Scientist: Which surface of this bacterial four helix bundle protein does the antibody Fv cover?

Colleague: Neighbouring helices, a loop between helices, and the tail. All structures and binding outcomes here are computed, not measured.

Scientist: The target is: MLKSGTAIGALIREAQQAESRADFIHKLSIALKEANETEYWIDLLYQSQLIEKKGYESIKPDIVELLKLLTSIIKSTKNRRDNG

The starting Fv is: VH: EVQLQQSGPELVQPGASVKISCKTSGYNFLSNKVHWVKQSHGKSLEWIGGIIPGLGLVSYKQSFKDKATLTVDKSSSTAYMELNSLTSEDSAVYYCATRFGDYWGQGTLVTVSA VL: DILLTQSPAILSVSPGERVSFSCRASQSVSDDLHWFQQRINGSPRLLIEYATKLASGIPSRFSGSGSGTDFTLTINSVESEDIADYYCQQGAYYPFTFGSGTKLEIK

A model of the two together, with the target as the first chain:
Amino acid sequence: MLKSGTAIGALIREAQQAESRADFIHKLSIALKEANETEYWIDLLYQSQLIEKKGYESIKPDIVELLKLLTSIIKSTKNRRDNG
Amino acid sequence: EVQLQQSGPELVQPGASVKISCKTSGYNFLSNKVHWVKQSHGKSLEWIGGIIPGLGLVSYKQSFKDKATLTVDKSSSTAYMELNSLTSEDSAVYYCATRFGDYWGQGTLVTVSA
Amino acid sequence: DILLTQSPAILSVSPGERVSFSCRASQSVSDDLHWFQQRINGSPRLLIEYATKLASGIPSRFSGSGSGTDFTLTINSVESEDIADYYCQQGAYYPFTFGSGTKLEIK
């Protein structure tokens, strides 16, 4: 879980060095996939009582915010050609 | 209504620095890239770089990497570009723009005089 | 860096004429080519995005065509308000680049 968080950060920083718009979208999409998997594991660990409520409430809002932000950035970067 | 309001014209001496502001409203500031573009008098447009405010993620054209610094203030939805070590070659109009040019600021004239 | 070559540098036409602007890229940019208008003392204004899509609020007399390396902006019937500089810009590869521009003059 901690390693997934640093992997997300590394993928996002790797996007700074993207050579193309397509490469940038690709790198952020991988980061989004990792963020979705991290949310799944956080939920599972909490439901399985392997992490306490305090820890869950500290982490969950941050990952949800990151998911929303990554989704919005990827959509914006693809431009609004599809929606006119 | 999307608006990008830039700071006013600057008259500066060689070797000085200048910080141009671009206050935004009417759109999702955090998730939309802010681009900066240089236009020297009578010349074409040149992309300087861009910043994604929500991630603080910056990219620069290589020739501007040591000249320009892009930052944001998330609380005021304002993007900034600082130009350092100014020379007469830096005299230009500088624009901020959202995404890929959907909306543009009015431009900021920077004049570097001896 | 991808070089965008616009030709001619100046187009001089009469009102009502059809005019075309050329933009050629030094390598394929697929459809990631956009057209901007800049009137005197004005900011750039997006006309066409992704080679062919008319931007919001742009009159239908403007159209774009092309893909890969060769692109054209067309004004079907030029009006006096169309006096401006016109730039192409590619967004496929970093750094983003602009063409040198074509000035449209009305006789």
């Amino acid at each position: 879980m901690l390693k997934s968080g640093t992997a997300i950060g590394a993928l996002i920083r790797e996007a700074q060095q993207a050579e193309s718009r397509a490469d940038f979208i690709h790198k952020l999409s991988i980061a989004l996939k990792e963020a979705n998997e991290t949310e799944y594991w956080i939920d599972l660990l909490y439901q399985s009582q392997l992490i306490e409520k305090k820890g869950y409430e500290s982490i969950k809002p941050d990952i949800v915010e990151l998911l929303k932000l990554l989704t919005s950035i990827i959509k914006s970067t693809k431009n609004r050609r599809d929606n006119g | 209504e999307v608006q990008l309001q830039q700071s006013g014209p600057e008259l500066v001496q060689p070797g000085a620095s200048v910080k141009i502001s671009c206050k935004t409203s009417g759109y999702n500031f955090l998730s939309n890239k802010v681009h900066w573009v240089k236009q020297s008098h009578g010349k074409s447009l040149e992309w300087i770089g861009g910043i994604i405010p929500g991630l603080g993620l910056v990219s620069y054209k290589q020739s501007f990497k040591d000249k320009a610094t892009l930052t944001v203030d998330k609380s005021s939805s304002t993007a900034y570009m600082e130009l350092n070590s100014l020379t007469s070659e830096d005299s230009a109009v500088y624009y901020c723009a959202t995404r890929f040019g959907d909306y543009w600021g009015q431009g900021t004239l920077v004049t570097v005089s001896a | 860096d991808i070089l965008l070559t616009q030709s001619p540098a100046i187009l001089s036409v009469s009102p009502g004429e059809r005019v075309s602007f050329s933009c050629r890229a030094s390598q394929s940019v697929s459809d990631d080519l956009h057209w901007f208008q800049q009137r005197i003392n004005g900011s750039p204004r997006l006309l066409i995005e992704y080679a062919t899509k008319l931007a919001s609020g742009i009159p239908s007399r403007f159209s774009g065509s092309g893909s890969g390396t060769d692109f054209t902006l067309t004004i079907n019937s030029v009006e006096s308000e169309d006096i401006a500089d016109y730039y192409c810009q590619q967004g496929a590869y970093y750094p983003f680049t602009f063409g040198s521009g074509t000035k449209l003059e009305i006789k």

Numbering runs sequentially along each chain, and residues not marked heavy or light are the target's. What about heavy Leu30→Ile + light His34→Tyr?

Colleague: The old residues only graze Leu69 and Arg21, respectively. The candidate is predicted to bind more weakly. Light Tyr34 hydrogen-bonds to Arg21, but heavy Ser31 and Asn32 lose helix contacts, which may outweigh that gain.

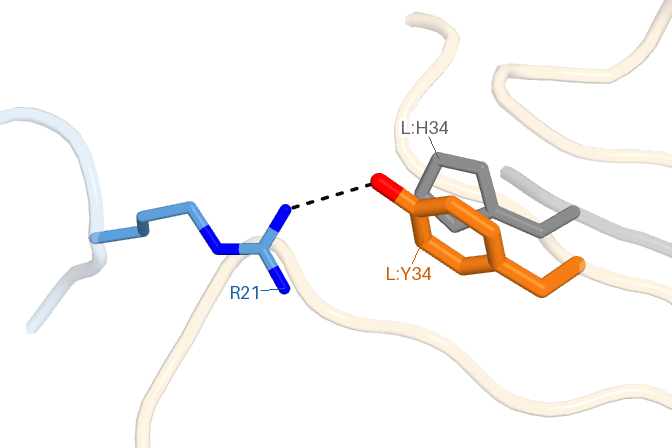
Light His34→Tyr beside Arg21, with the old side chain gray, the new one orange and target residues blue. Dashes in these pictures mark polar contacts in a single prediction; only those that persist from model to model count as bonds in the text.

Scientist: And heavy Ser31→Ala + heavy Phe100→His?

Colleague: In CDR-H1, the serine hydrogen-bonds to Ser72 and lies against it and Ile73; in CDR-H3, the phenylalanine rests on Arg21 and Thr77. The pair is predicted to improve binding and becomes the baseline. Alanine keeps the packing, while histidine hydrogen-bonds to Arg21 and the Asn79 backbone. A polar ring may suit these surroundings, though neither change is isolated.

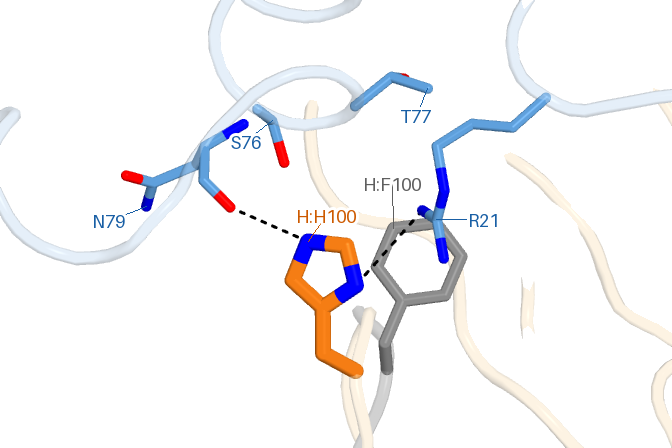
Heavy Phe100→His with Arg21, Ser76, Thr77 and Asn79.

Scientist: What about light Asp32→Ser + light Tyr94→Thr?

Colleague: The aspartate forms a salt bridge with Arg21. The CDR-L3 tyrosine covers Ala18, Glu19 and Ser20, and bonds to Glu19 backbone to backbone. The predicted effect is strongly negative. Threonine keeps that bond without the packing, and Arg21 loses its salt bridge and its bonds to heavy His100 and light Gly91. Both losses probably matter.

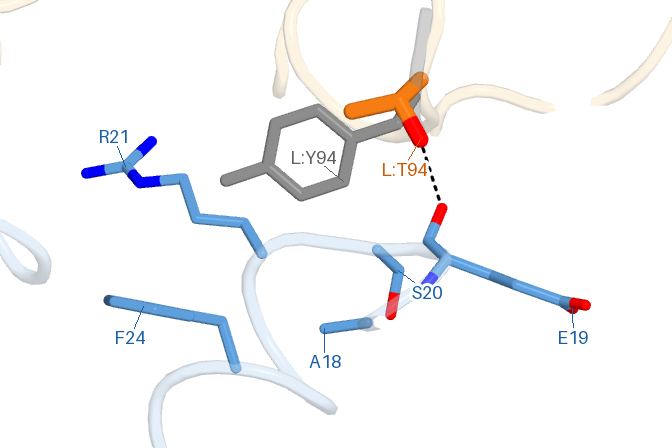
Light Tyr94→Thr beside Ala18 through Arg21.

Scientist: Suppose light Tyr94→Arg comes alone?

Colleague: Replacing that same loop-covering ring, it is expected to give a much weaker binder. Arginine hydrogen-bonds to the Gln16 and Ala18 backbones, but these bonds apparently cannot replace the ring's broad packing.

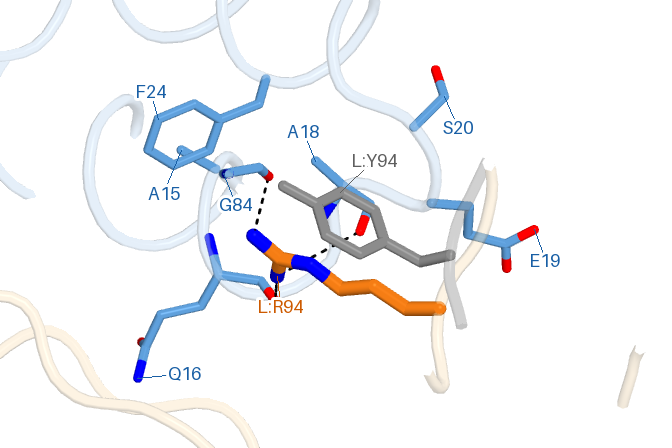
Light Tyr94→Arg with Gln16, Ala18, Glu19 and Ser20.

Scientist: How about heavy Leu57→Glu + light Asp31→Phe?

Colleague: The CDR-H2 leucine sits against Ile12, Gln16 and Phe24, and the aspartate pairs with Arg80. This candidate is far inferior by the score, and no reliable complex emerges. Putting charge on a hydrophobic patch and removing a salt bridge could each be responsible.

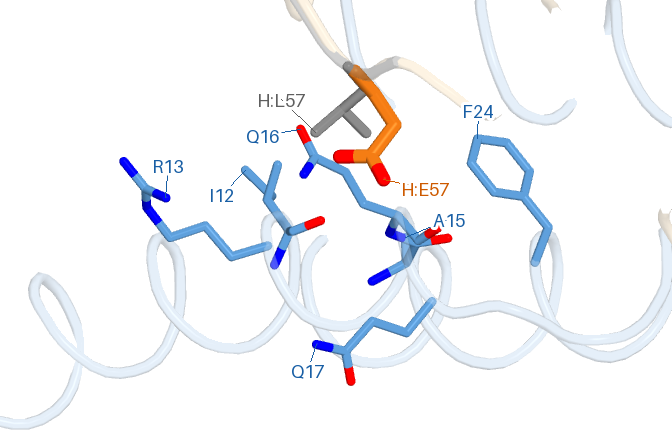
Heavy Leu57→Glu laid onto the baseline pose near Ile12, Gln16 and Phe24.

Scientist: And heavy Ala31→Ser + light Glu49→Trp?

Colleague: The alanine contacts Ser72 and Ile73; the framework glutamate forms a salt bridge with Arg81. The pair is predicted to impair binding severely, leaving the placement uncertain. Serine was accommodated in the starting design, so I suspect the exchange of an acid for a bulky ring.

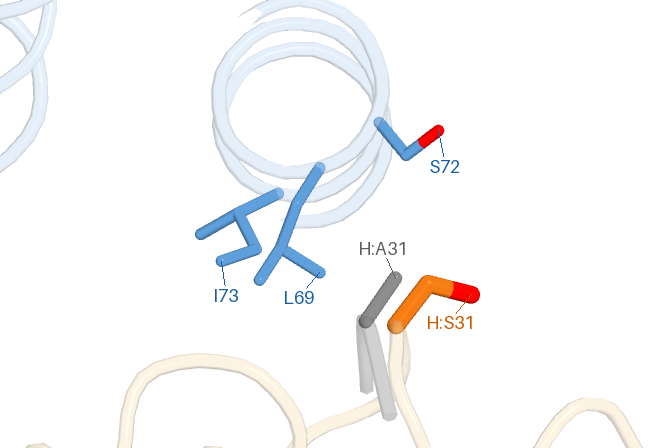
Heavy Ala31→Ser laid onto the baseline pose near Ser72 and Ile73.

Scientist: What does heavy Leu55→Ile + heavy Leu57→Phe do?

Colleague: The first leucine touches Ile12, Leu69 and Ile73, the second Ile12, Gln16 and Phe24. The predicted effect is negative. Both replacements lose Ile12, and the phenylalanine retains only Gln16. Shape seems to matter here as well as hydrophobicity.

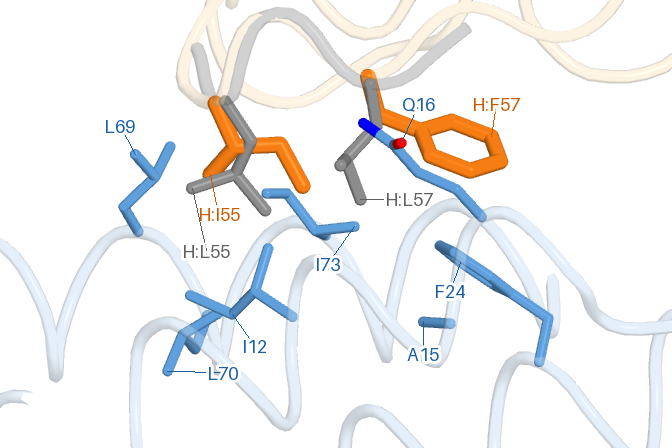
Heavy Leu55→Ile + heavy Leu57→Phe with Ile12, Gln16, Phe24, Leu69 and Ile73.

Scientist: And light Ala92→Asp?

Colleague: The alanine's backbone bonds to that of Arg21. Predicted binding is essentially unchanged. Aspartate keeps the bond, suggesting that this position works through its main chain.

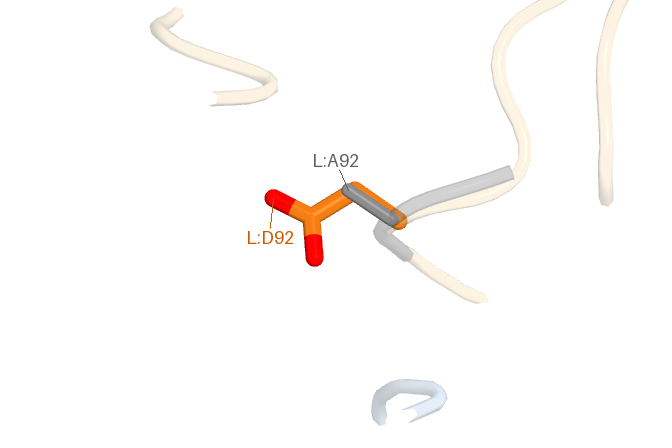
Close-up of light Ala92→Asp.

Scientist: What about heavy Ile52→Asn + light Tyr50→Asp?

Colleague: The isoleucine lies on Phe24 and Ile73, the CDR-L2 tyrosine on Arg80. The candidate is predicted to bind far more weakly, with no dependable pose. Both changes replace a packing side chain with a small polar one, so either could be costly.

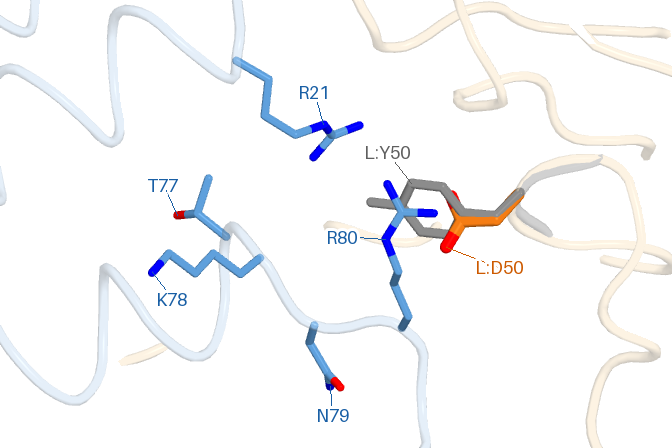
Light Tyr50→Asp laid onto the baseline pose near Asn79 and Arg80.

Scientist: And heavy Asn28→Met + heavy Arg99→Phe?

Colleague: The asparagine brushes Ser72, while the arginine sits near the like charge of Arg81. The pair is inferior by the score. Methionine finds no steady partner, and phenylalanine makes a backbone bond to Arg80. Any relief from repulsion may be outweighed as heavy His100 loses its bond to Arg21 and light Asp31 its bridge to Arg80.

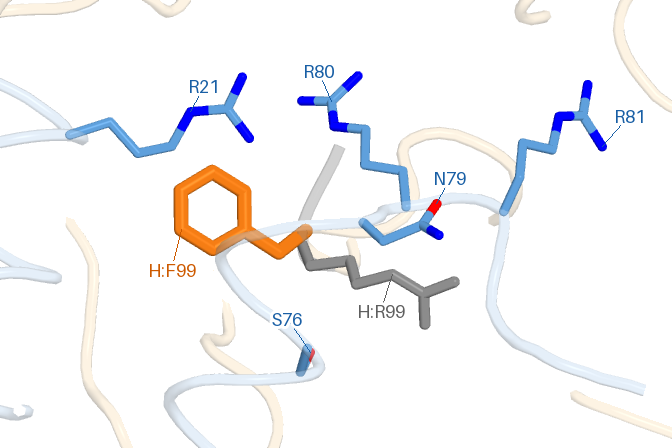
Heavy Arg99→Phe with Arg21, Arg80 and Arg81.

Scientist: How does heavy Leu30→Phe + heavy Leu55→Asp fare?

Colleague: The first leucine hardly reaches Leu69; the second nestles among Ile12, Leu69 and Ile73. This is expected to be a much weaker binder. The Fv settles differently, with both new residues against the target's Lys33 and the aspartate also near Glu37. The hydrophobic patch probably cannot accommodate a carboxylate.

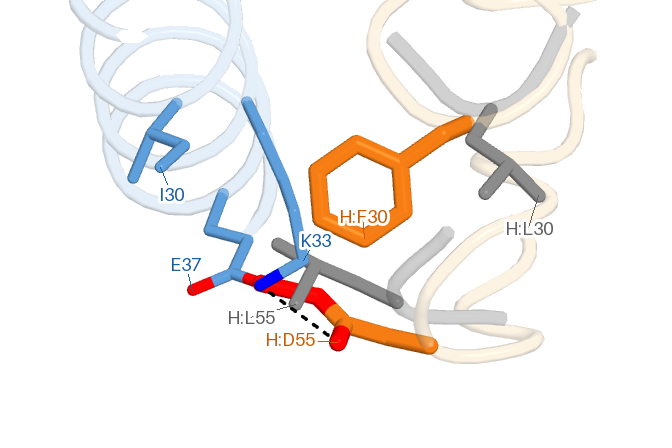
Heavy Leu30→Phe + heavy Leu55→Asp near the target's Lys33 and Glu37, with the old binder laid onto the new pose.

Scientist: And heavy Val58→Thr + light Tyr94→Leu?

Colleague: The valine skims Gln16, and the tyrosine spans Ala18 to Ser20. The candidate is predicted to impair binding. Threonine gains a backbone bond to Gln16, but leucine packs only against Glu19. As with the other replacements of this tyrosine, reduced loop coverage is a plausible cause.

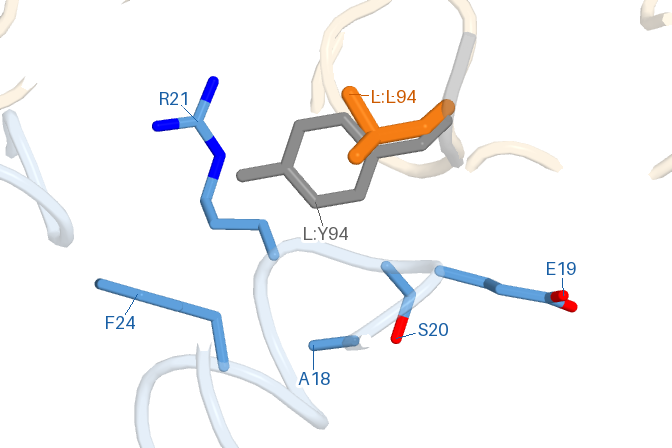
Light Tyr94→Leu with Ala18, Glu19 and Ser20.

Scientist: What about heavy Leu30→Phe + heavy Asp102→Tyr?

Colleague: The leucine is marginal to Leu69, and the aspartate pairs with Arg81. By the score, the result is about level. Phenylalanine stays marginal and tyrosine has no steady contact. Heavy His100 gains contacts with Ser76 and Thr77, perhaps offsetting the lost salt bridge.

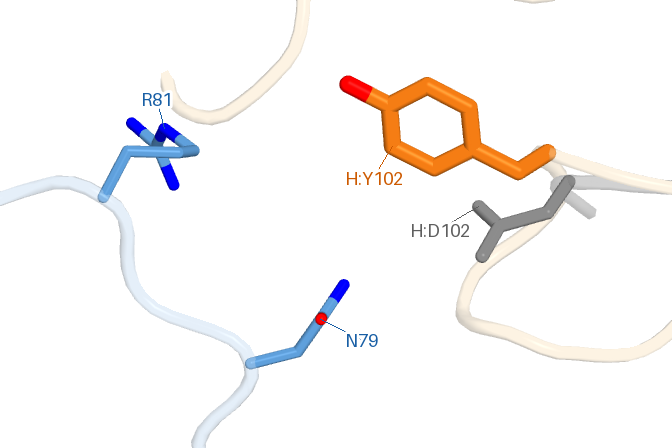
Heavy Asp102→Tyr near Asn79 and Arg81.

Scientist: And heavy Lys33→Trp + heavy Arg99→Glu?

Colleague: The lysine has no consistent partner, and the arginine is close to Arg81. The candidate is predicted to bind more tightly and becomes the baseline. Tryptophan packs against Phe24 and Thr77 and hydrogen-bonds to the latter, while glutamate forms a salt bridge with Arg21. Added packing and complementary charge may both help, despite some polar contacts lost elsewhere.

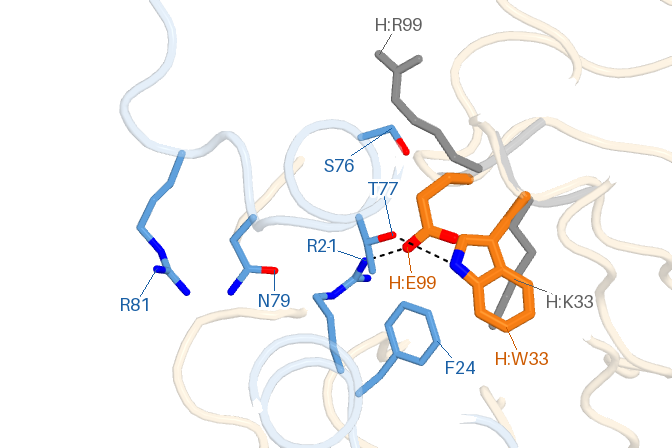
Heavy Lys33→Trp + heavy Arg99→Glu with Arg21, Phe24, Thr77 and Arg81.

Scientist: What does heavy Val58→Ile do?

Colleague: The valine makes only glancing contact with Gln16. The predicted effect is neutral. A backbone bond to Gln16 appears while heavy Leu57 loses Ile12, possibly an even trade.

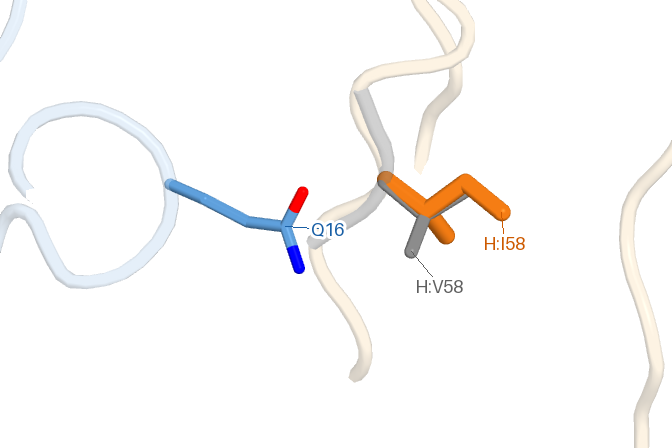
Heavy Val58→Ile beside Gln16.

Scientist: And heavy Ile52→Arg + heavy Val58→Ile?

Colleague: Heavy Ile52 rests on Phe24 and Ile73, with the valine at the edge of Gln16. The pair is far inferior by the score and yields no trustworthy pose. Since the valine change alone is neutral, the likely cause is arginine bringing bulk and charge into a hydrophobic site.

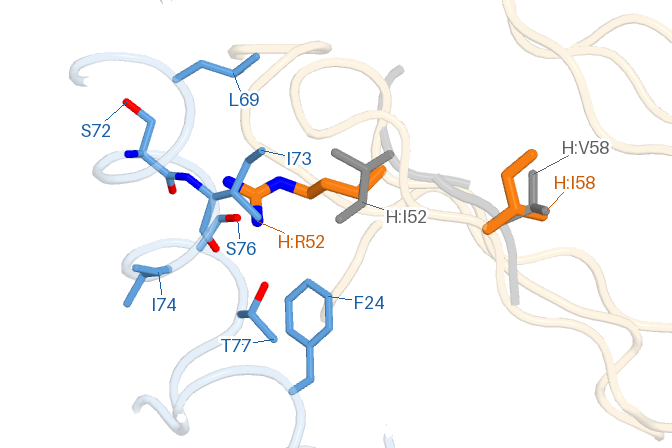
Heavy Ile52→Arg + heavy Val58→Ile laid onto the baseline pose near Phe24 and Ile73.

Scientist: What about light Tyr50→Ile?

Colleague: The tyrosine now lies against Asn79, Arg80 and Arg81. This is expected to be a stronger binder and becomes the baseline. Isoleucine keeps the packing on Asn79 and Arg81, and light Asp32 gains a hydrogen bond to Asn79. A smaller hydrophobic side chain may let the tail settle better.

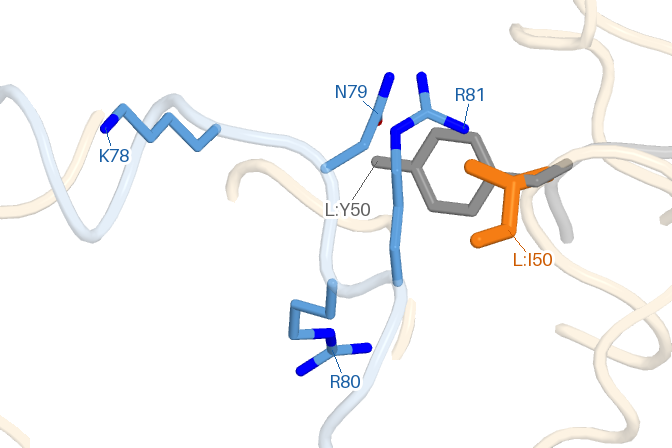
Light Tyr50→Ile with Lys78 through Arg81.

Scientist: Which design is best overall?

Colleague: The one carrying heavy Ser31→Ala + heavy Lys33→Trp + heavy Arg99→Glu + heavy Phe100→His + light Tyr50→Ile. It is predicted to bind far more tightly than the start, with a confidently modelled interface.

Its sequence is: VH: EVQLQQSGPELVQPGASVKISCKTSGYNFLANWVHWVKQSHGKSLEWIGGIIPGLGLVSYKQSFKDKATLTVDKSSSTAYMELNSLTSEDSAVYYCATEHGDYWGQGTLVTVSA VL: DILLTQSPAILSVSPGERVSFSCRASQSVSDDLHWFQQRINGSPRLLIEIATKLASGIPSRFSGSGSGTDFTLTINSVESEDIADYYCQQGAYYPFTFGSGTKLEIK

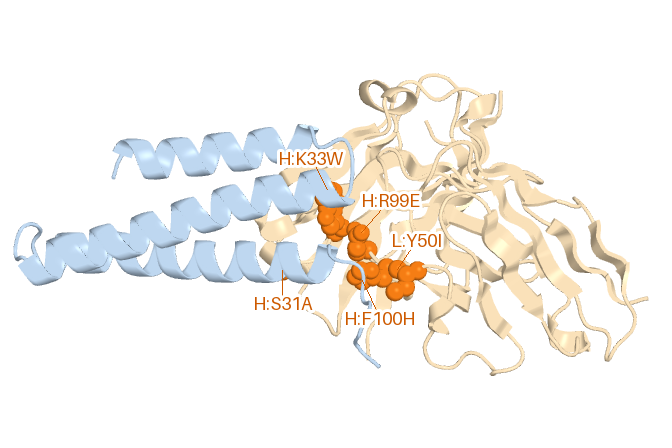
The final complex, with the target pale blue, the binder pale orange and side chains differing from the start as orange spheres.

Scientist: So what does this target want from a binder?

Colleague: The predictions favor hydrophobic cover for Ile12, Phe24, Leu69 and Ile73, supplied by heavy Ile52, Leu55 and Leu57, with heavy Trp33 bridging Phe24 and Thr77. Heavy Ala31 and His100 bond to Ser76. The arginines favor acids: heavy Glu99 and light Asp32 at Arg21, heavy Asp102 and light Glu49 at Arg80, and light Asp31 at Arg81. The loop around Glu19 favors light Tyr94's ring and backbone bonds from CDR-L3, while the tail suits a compact hydrophobe like light Ile50.

They disfavor charge on the hydrophobic patch, reshaping its leucines, removing the light chain's acids and trading light Tyr94's packing for hydrogen bonds. Much of this rests on paired changes, so individual contributions remain uncertain.